# Mutating a minibinder against a DUF2240 family protein

The target is a DUF2240 family protein from Thermoplasmata.

Target sequence: MEAEARRIIASVFKKSGKKKLSSSDFFLILSMDLGWFPPAEAKKFVKWAEENNLLKKDEEDILIPTFDIKTIDIPIDFQPSMKKWKTERKPLRERILEYIEKNSNIEDIDERIKEIMEDKKIFFEVAALFVGINLNLDMGRFFSEVEQFILHEEVEGYG

Starting binder sequence: MSEREFRRERRELIKEIKLAILRLLREIFRNFRRAGNREERRRLQERFERSFDRLRDAAEDAQRFFRELRRERQ

Predicted complex (target, then binder):
Amino acid sequence: MEAEARRIIASVFKKSGKKKLSSSDFFLILSMDLGWFPPAEAKKFVKWAEENNLLKKDEEDILIPTFDIKTIDIPIDFQPSMKKWKTERKPLRERILEYIEKNSNIEDIDERIKEIMEDKKIFFEVAALFVGINLNLDMGRFFSEVEQFILHEEVEGYG
Amino acid sequence: MSEREFRRERRELIKEIKLAILRLLREIFRNFRRAGNREERRRLQERFERSFDRLRDAAEDAQRFFRELRRERQ
Repeated sequence: MEAEARRIIASVFKKSGKKKLSSSDFFLILSMDLGWFPPAEAKKFVKWAEENNLLKKDEEDILIPTFDIKTIDIPIDFQPSMKKWKTERKPLRERILEYIEKNSNIEDIDERIKEIMEDKKIFFEVAALFVGINLNLDMGRFFSEVEQFILHEEVEGYG
Repeated sequence: MSEREFRRERRELIKEIKLAILRLLREIFRNFRRAGNREERRRLQERFERSFDRLRDAAEDAQRFFRELRRERQ
């Protein structure tokens, strides 16, 4: 999955001829110039790529690859397998938990998060951020997603 | 005020409190990444926990106040 994503990203930047792209230009190239993603799916792909450290976004919504696109071999007839990019995204809490587990040696992460939830009377996603920060992990990638989770919690069927 | 409006206002207040907590956590995270040593990080963690507890207490007081308003109408 990451190897295909690197090819997708490299294709976009090579098509543009630029080293940096606004999110809107990135979406446009994916959906119009390459024709691989509808706009909604292009947005989901970018979000997934950020979460997997393949793209980074600055404060001005500018996207930069985290790898050297020139090292990526892209076959002339390359086309991504679009079915897997449409909707397969793990829940936010699972992604945060996996990130902490991969980047720490602590085995009782779930129990530590639950302790913080009960002690501080807060929900899982914020407690998980708190745990990761205390472990000196780079939790910056998750703050915007937790914010969106809070803003849309009631819309996504909770209750 | 209708019961539906009351629930919506409560939910909006809770969301604002959650966002305030998240903003505090983001600021502590940024300071944590700039800290140059373990002692400075420990001091920041202690300040964060105190600030976090105060914000949580304020949130609980706001929720209690809102619950009292609902009872007075019923």

All structures and binding outcomes here are computed, not measured.

## Trial 1: I21F and F29N

Both mutations sit in the binder's first helix. Ile21 only grazes the target's Ile122 and Val126, while Phe29 lies against Ile133, Asp138, Met139, Gly140 and Phe143.

In terms of predicted binding, the pair is an improvement over the starting design and becomes the parent sequence. Phe21 makes fuller contact with the target's Ile122 and Val126. Asn29 keeps most of the old neighbors and hydrogen-bonds to the target's Asp138 and the Met139 backbone. An amide plausibly suits this partly polar loop, but either mutation could account for the gain.

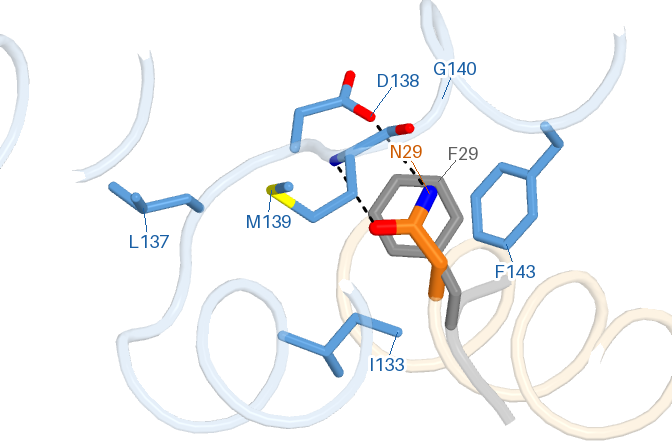
F29N beside the target's Ile133, Asp138, Met139 and Phe143, with the old side chain gray, the new one orange and target residues blue. Dashes in these pictures mark polar contacts in a single prediction; the text counts only contacts that most of the models share.

## Trial 2: L22V

Leu22, in the first helix, rests against the target's Phe143, Val146 and Glu147.

Relative to the parent sequence, L22V is predicted to strongly disfavor complex formation and is dropped. The variant cannot be placed reliably on the target, so its contacts are unknown. Valine's shorter reach may leave this version of the interface with too little hydrophobic contact.

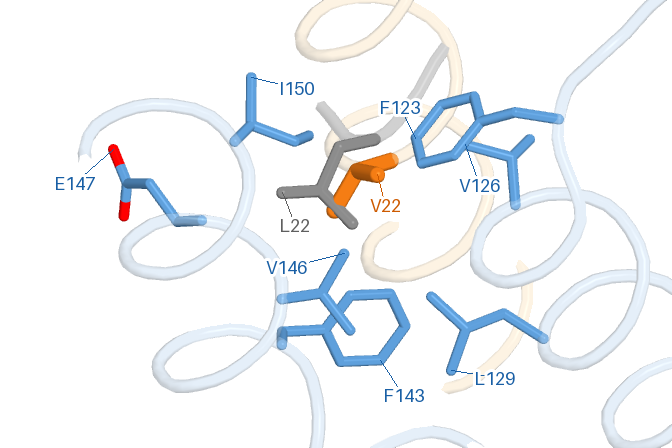
L22V overlaid on the parent's pose, near the target's Phe143, Val146 and Glu147.

## Trial 3: E12D

Glu12, earlier in the same helix, sits near a like charge, the target's Glu154.

For the E12D variant, the predicted affinity holds steady, and the parent sequence stays. Asp12 has no consistent target contact, while the binder's Ile14 picks up the target's Val155. Any repulsion relieved by the shorter side chain is probably minor.

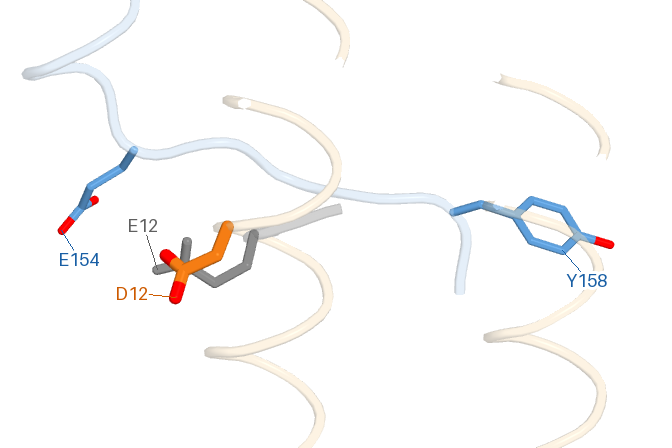
E12D with the target's Glu154 and Tyr158.

## Trial 4: K15W

Lys15, in the first helix, lightly brushes the target's Ile150, Leu151 and Glu154.

Computationally, K15W is predicted to weaken binding sharply, so it is discarded. No dependable complex emerges. A rigid indole may fit poorly where a flexible chain lay, and it also removes a positive charge from beside an acidic stretch of the target.

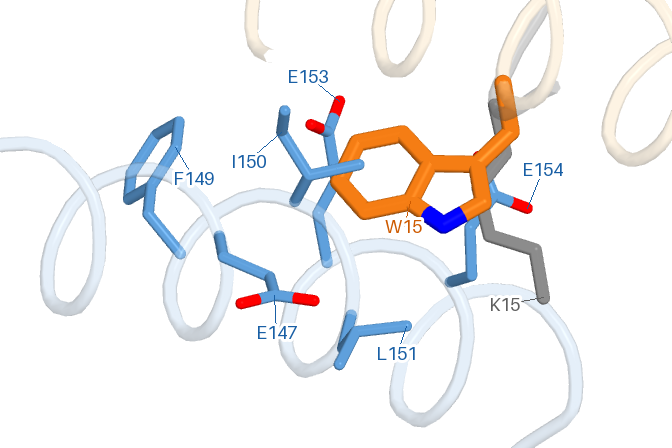
K15W overlaid on the parent's pose, near the target's Ile150, Leu151, Glu153 and Glu154.

## Trial 5: K18N

Lys18, one turn further along, touches the target's Phe123 and Ile150 and forms a salt bridge with Glu153.

Placed in the parent sequence, K18N shifts predicted binding favorably and is carried forward. Asn18 gives up the salt bridge but hydrogen-bonds to the target's Phe123 backbone and adds contacts with Ile122 and Val126. The binder's Arg11 and Ile14 also gain contacts, although Phe21 loses the target's Val126. The compact amide may let the helix settle more snugly.

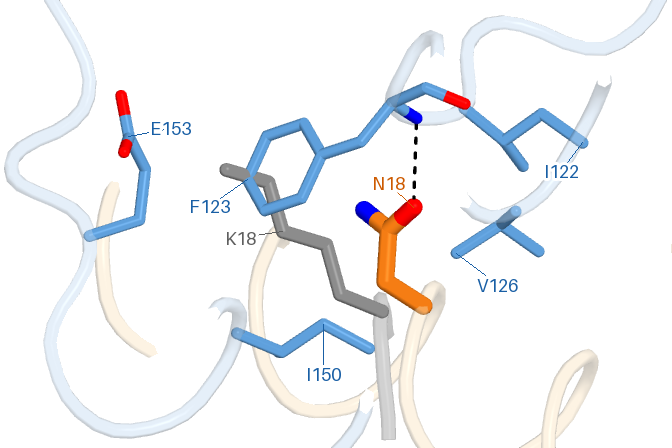
K18N among the target's Ile122, Phe123, Val126, Ile150 and Glu153.

## Trial 6: R33Q and F52L

Arg33, in the first helix, touches the target's Asp138. Phe52, in the second, contacts the target's Lys120 and Phe130.

The double variant is predicted to be a better binder than the parent sequence and replaces it. Gln33 still touches Asp138, and Leu52 keeps only Phe130. The binder's Phe21 now reaches the target's Lys120, while its Phe48 loses Phe130. The smaller leucine might make room for Phe21, but neither mutation is tested alone.

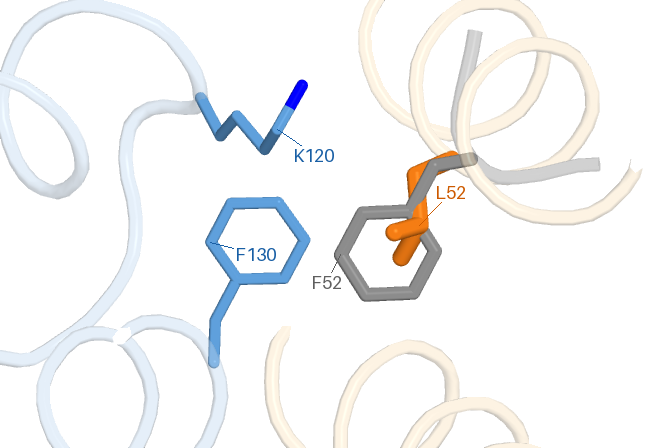
F52L with the target's Lys120 and Phe130.

## Trial 7: R41F

Arg41, in the second helix, lies against the target's Asn136 and hydrogen-bonds to it.

In terms of predicted binding, R41F is a step backward, and the parent sequence is retained. Phe41 still touches Asn136, but its ring cannot replace the hydrogen bond, which may matter in this background.

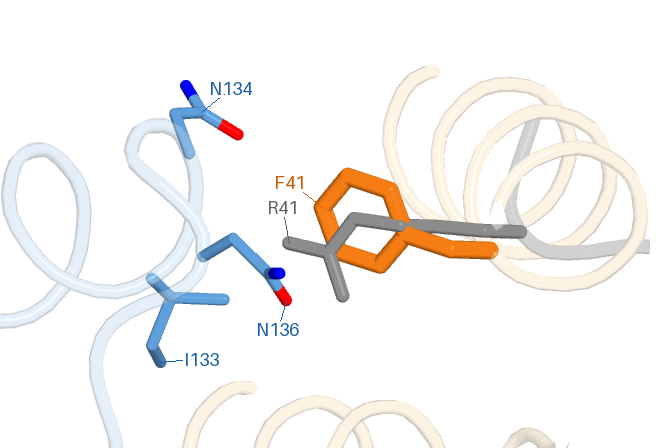
R41F near the target's Ile133, Asn134 and Asn136.

## Trial 8: I28M

Ile28, in the first helix, makes only marginal contact with the target's Ile133.

Relative to the parent sequence, I28M is predicted to favor complex formation, so it is kept. Met28 rests against both Phe130 and Ile133 of the target. Its longer, unbranched chain probably reaches hydrophobic surface that isoleucine could not.

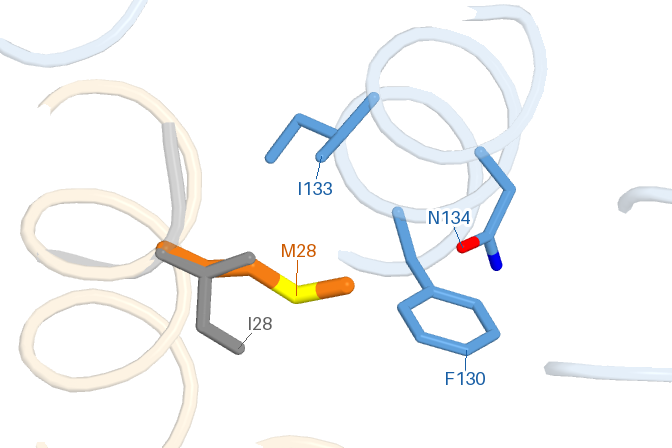
I28M with the target's Phe130, Ile133 and Asn134.

## Trial 9: E12R

In the current parent sequence, Glu12 has no lasting contact with the target.

For the E12R variant, the computed affinity is essentially unchanged, and the mutation is not adopted. Arg12 finds no partner either. Since both shortening and charge reversal are tolerated, this position likely lies outside the interface.

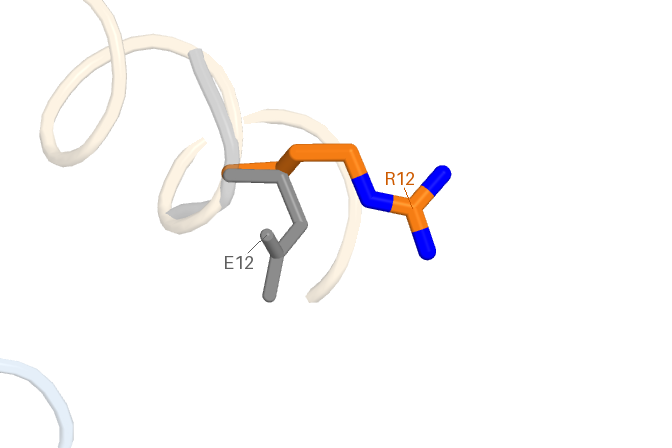
E12R, with no target residue close enough to draw.

## Trial 10: L22W

Leu22 now contacts the target's Phe143, Val146, Glu147 and Ile150.

L22W is predicted to leave binding about the same, so leucine stays. Trp22 keeps these neighbors and hydrogen-bonds to the target's Phe143 backbone, but the binder's Met28 loses the target's Phe130. The site seems to accept a large ring, with gain and loss perhaps canceling.

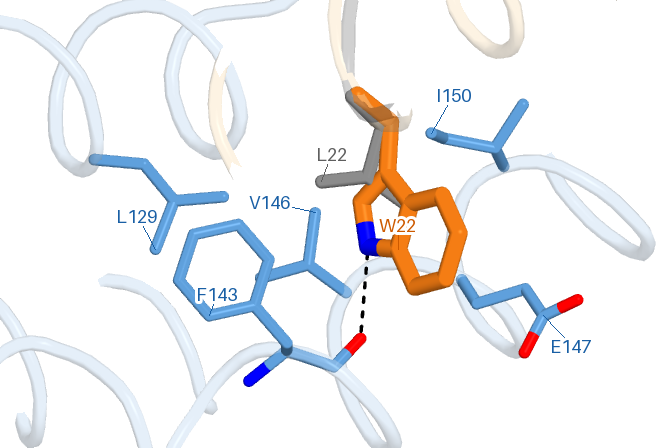
L22W against the target's Phe143, Val146, Glu147 and Ile150.

## Trial 11: R7M and R41F

Arg7, early in the first helix, has no regular target partner. Arg41 now hydrogen-bonds to the target's Ile133 backbone as well as Asn136.

Placed in the parent sequence, the pair leaves predicted binding where it was and is not kept. Met7 makes no steady contact, and Phe41 touches Asn136 without either hydrogen bond. The contacts do not explain why R41F cost something in trial 7 but is tolerated alongside R7M and I28M.

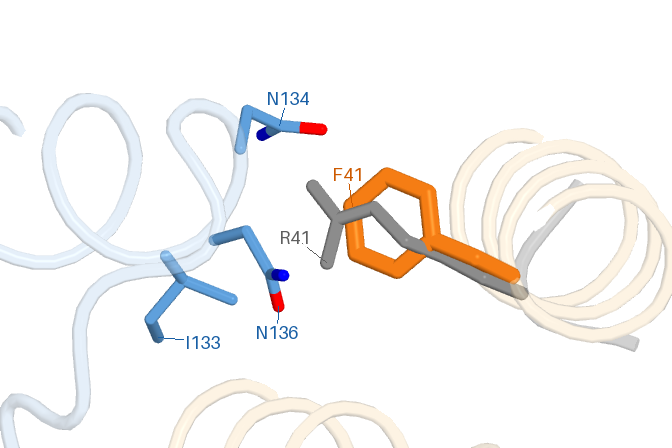
R41F near the target's Ile133, Asn134 and Asn136, with the earlier binder overlaid on the new pose.

## Trial 12: R7M

Here Arg7, which does not engage the target, is mutated alone.

The R7M variant is predicted to be about as good a binder as the parent sequence, which stays. Met7 also remains clear of the target, so a hidden benefit from it is an unlikely explanation for trial 11.

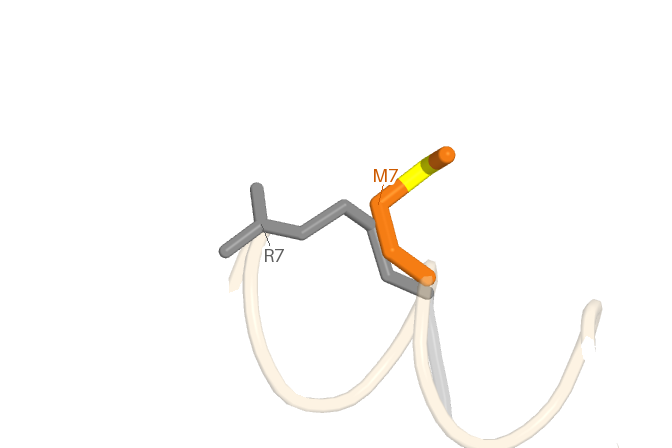
R7M, with no target residue within drawing range.

## Trial 13: K15H and N18W

Lys15 touches the target's Ile150 and hydrogen-bonds to the Leu151 backbone. Asn18 sits among the target's Ile122, Phe123, Val126 and Ile150, bonded to the Phe123 backbone.

In terms of predicted binding, the pair is a large step backward and is discarded. His15 touches the target's Leu151 and Glu154, and Trp18 keeps its neighbors except Val126, but both backbone hydrogen bonds disappear. The binder's Arg11, Ile14 and Phe21 lose contacts, while Gln45 and Arg56 gain some. The rings may displace the first helix, though their separate effects are unknown.

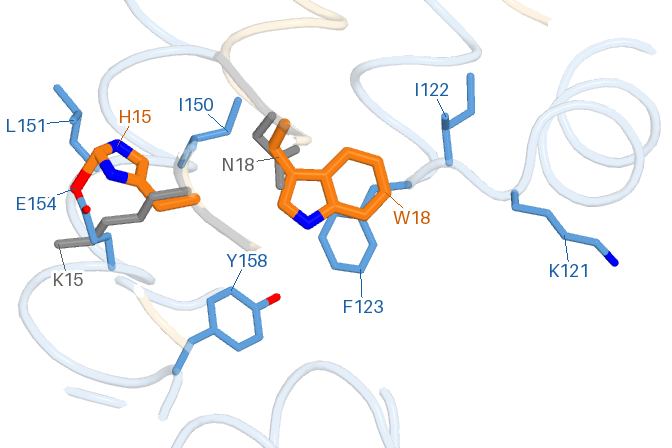
K15H and N18W near the target's Phe123, Ile150, Leu151 and Glu154, with the earlier binder overlaid on the new pose.

## Trial 14: K15R

This mutation changes only Lys15, with its contact to the target's Ile150 and its bond to the Leu151 backbone.

Relative to the parent sequence, K15R is predicted to leave complex formation unaffected, so lysine stays. Arg15 still touches Ile150 and hydrogen-bonds instead to the target's backbone at Ile150 and Glu153. A long, flexible, positive side chain appears to suit this site.

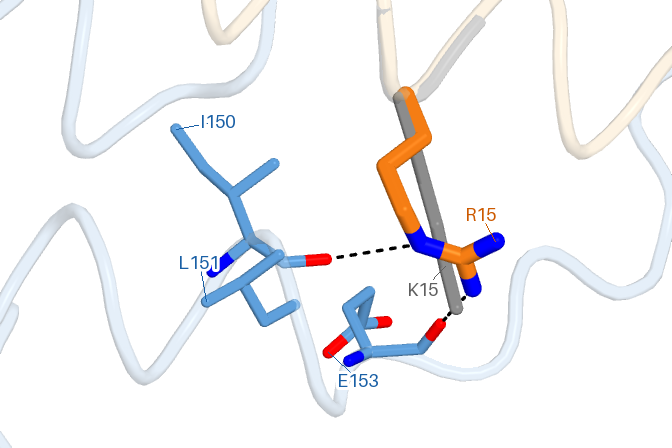
K15R with the target's Ile150, Leu151 and Glu153.

## Trial 15: E12R and L22V

Glu12 has no steady partner, while Leu22 meets the target's Phe143, Val146, Glu147 and Ile150.

For this variant, the predicted affinity holds steady, and the parent sequence is unchanged. Arg12 stays free, Val22 touches the target's Val126 and Glu147, and the binder's Leu19 gains Glu147. Valine was very costly in trial 2. The mutations adopted since may make the interface more forgiving, although a contribution from E12R cannot be excluded.

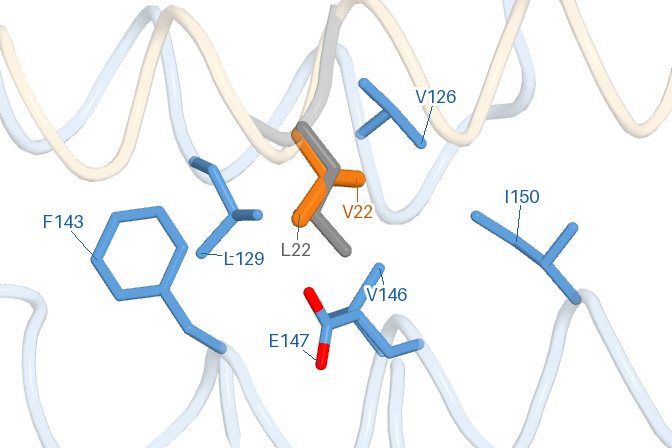
L22V near the target's Val126, Phe143, Val146 and Glu147.

## Trial 16: L22Q and R56L

Leu22 occupies its largely hydrophobic site beside the target's Phe143 and Val146. Arg56, in the second helix, forms a salt bridge with the target's Asp119 and touches the like-charged Lys120.

This pair is predicted to weaken binding greatly and is dropped. The model finds no trustworthy bound arrangement. Placing an amide among hydrophobic residues and removing a salt bridge could each hurt, and this trial cannot separate them.

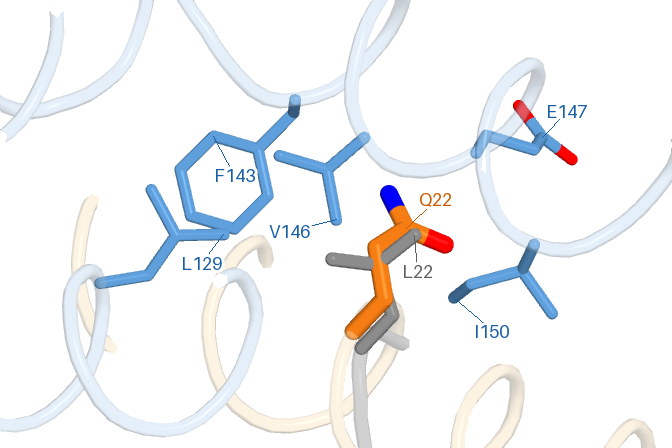
L22Q overlaid on the parent's pose, near the target's Phe143, Val146, Glu147 and Ile150.

## The best design and what the target wants

The best design comes from trial 8 and carries K18N, I21F, I28M, F29N, R33Q and F52L. It is predicted to bind far better than the starting design, with a confidently modelled interface.

Final binder sequence: MSEREFRRERRELIKEINLAFLRLLREMNRNFQRAGNREERRRLQERFERSLDRLRDAAEDAQRFFRELRRERQ

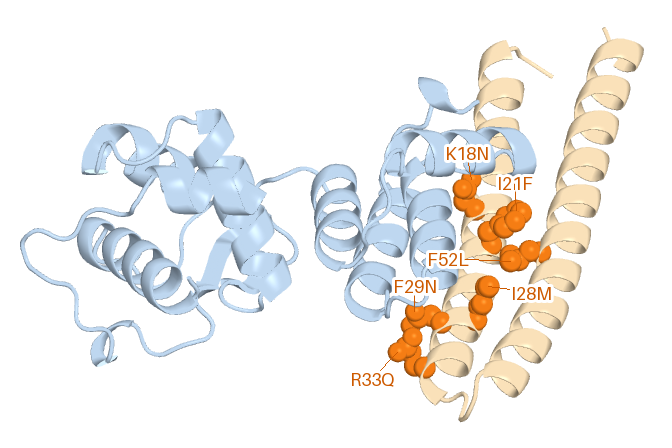
The final complex, with the target pale blue, the binder pale orange and the mutated side chains as orange spheres.

The predictions favor a hydrophobic face on the binder's first helix. Phe21, Leu22, Leu25, Met28 and Phe32 cover the target's Ile122, Val126, Phe130, Ile133, Phe143, Val146 and Ile150, helped by Leu52 from the second helix. Methionine's reach pays off at position 28. Leucine is the safest choice at 22, where tryptophan adds nothing and valine is tolerated only in a later background.

Around that face, the predictions favor polar side chains that bond to the target's backbone: lysine or arginine at 15, and asparagine at 18 and, with less direct evidence, at 29. The binder's Arg26, Asp53 and Arg56 form modelled salt bridges with the target's Glu147, Lys120 and Asp119, respectively, while Arg41 and Gln45 hydrogen-bond to its Asn136 and Asn134.

The predictions argue against tryptophan at 15, rings at 15 and 18 together, and glutamine at 22 combined with the loss of Arg56. Phenylalanine at 41 is neutral at best, and the substitutions tried at 7 and 12 make little difference.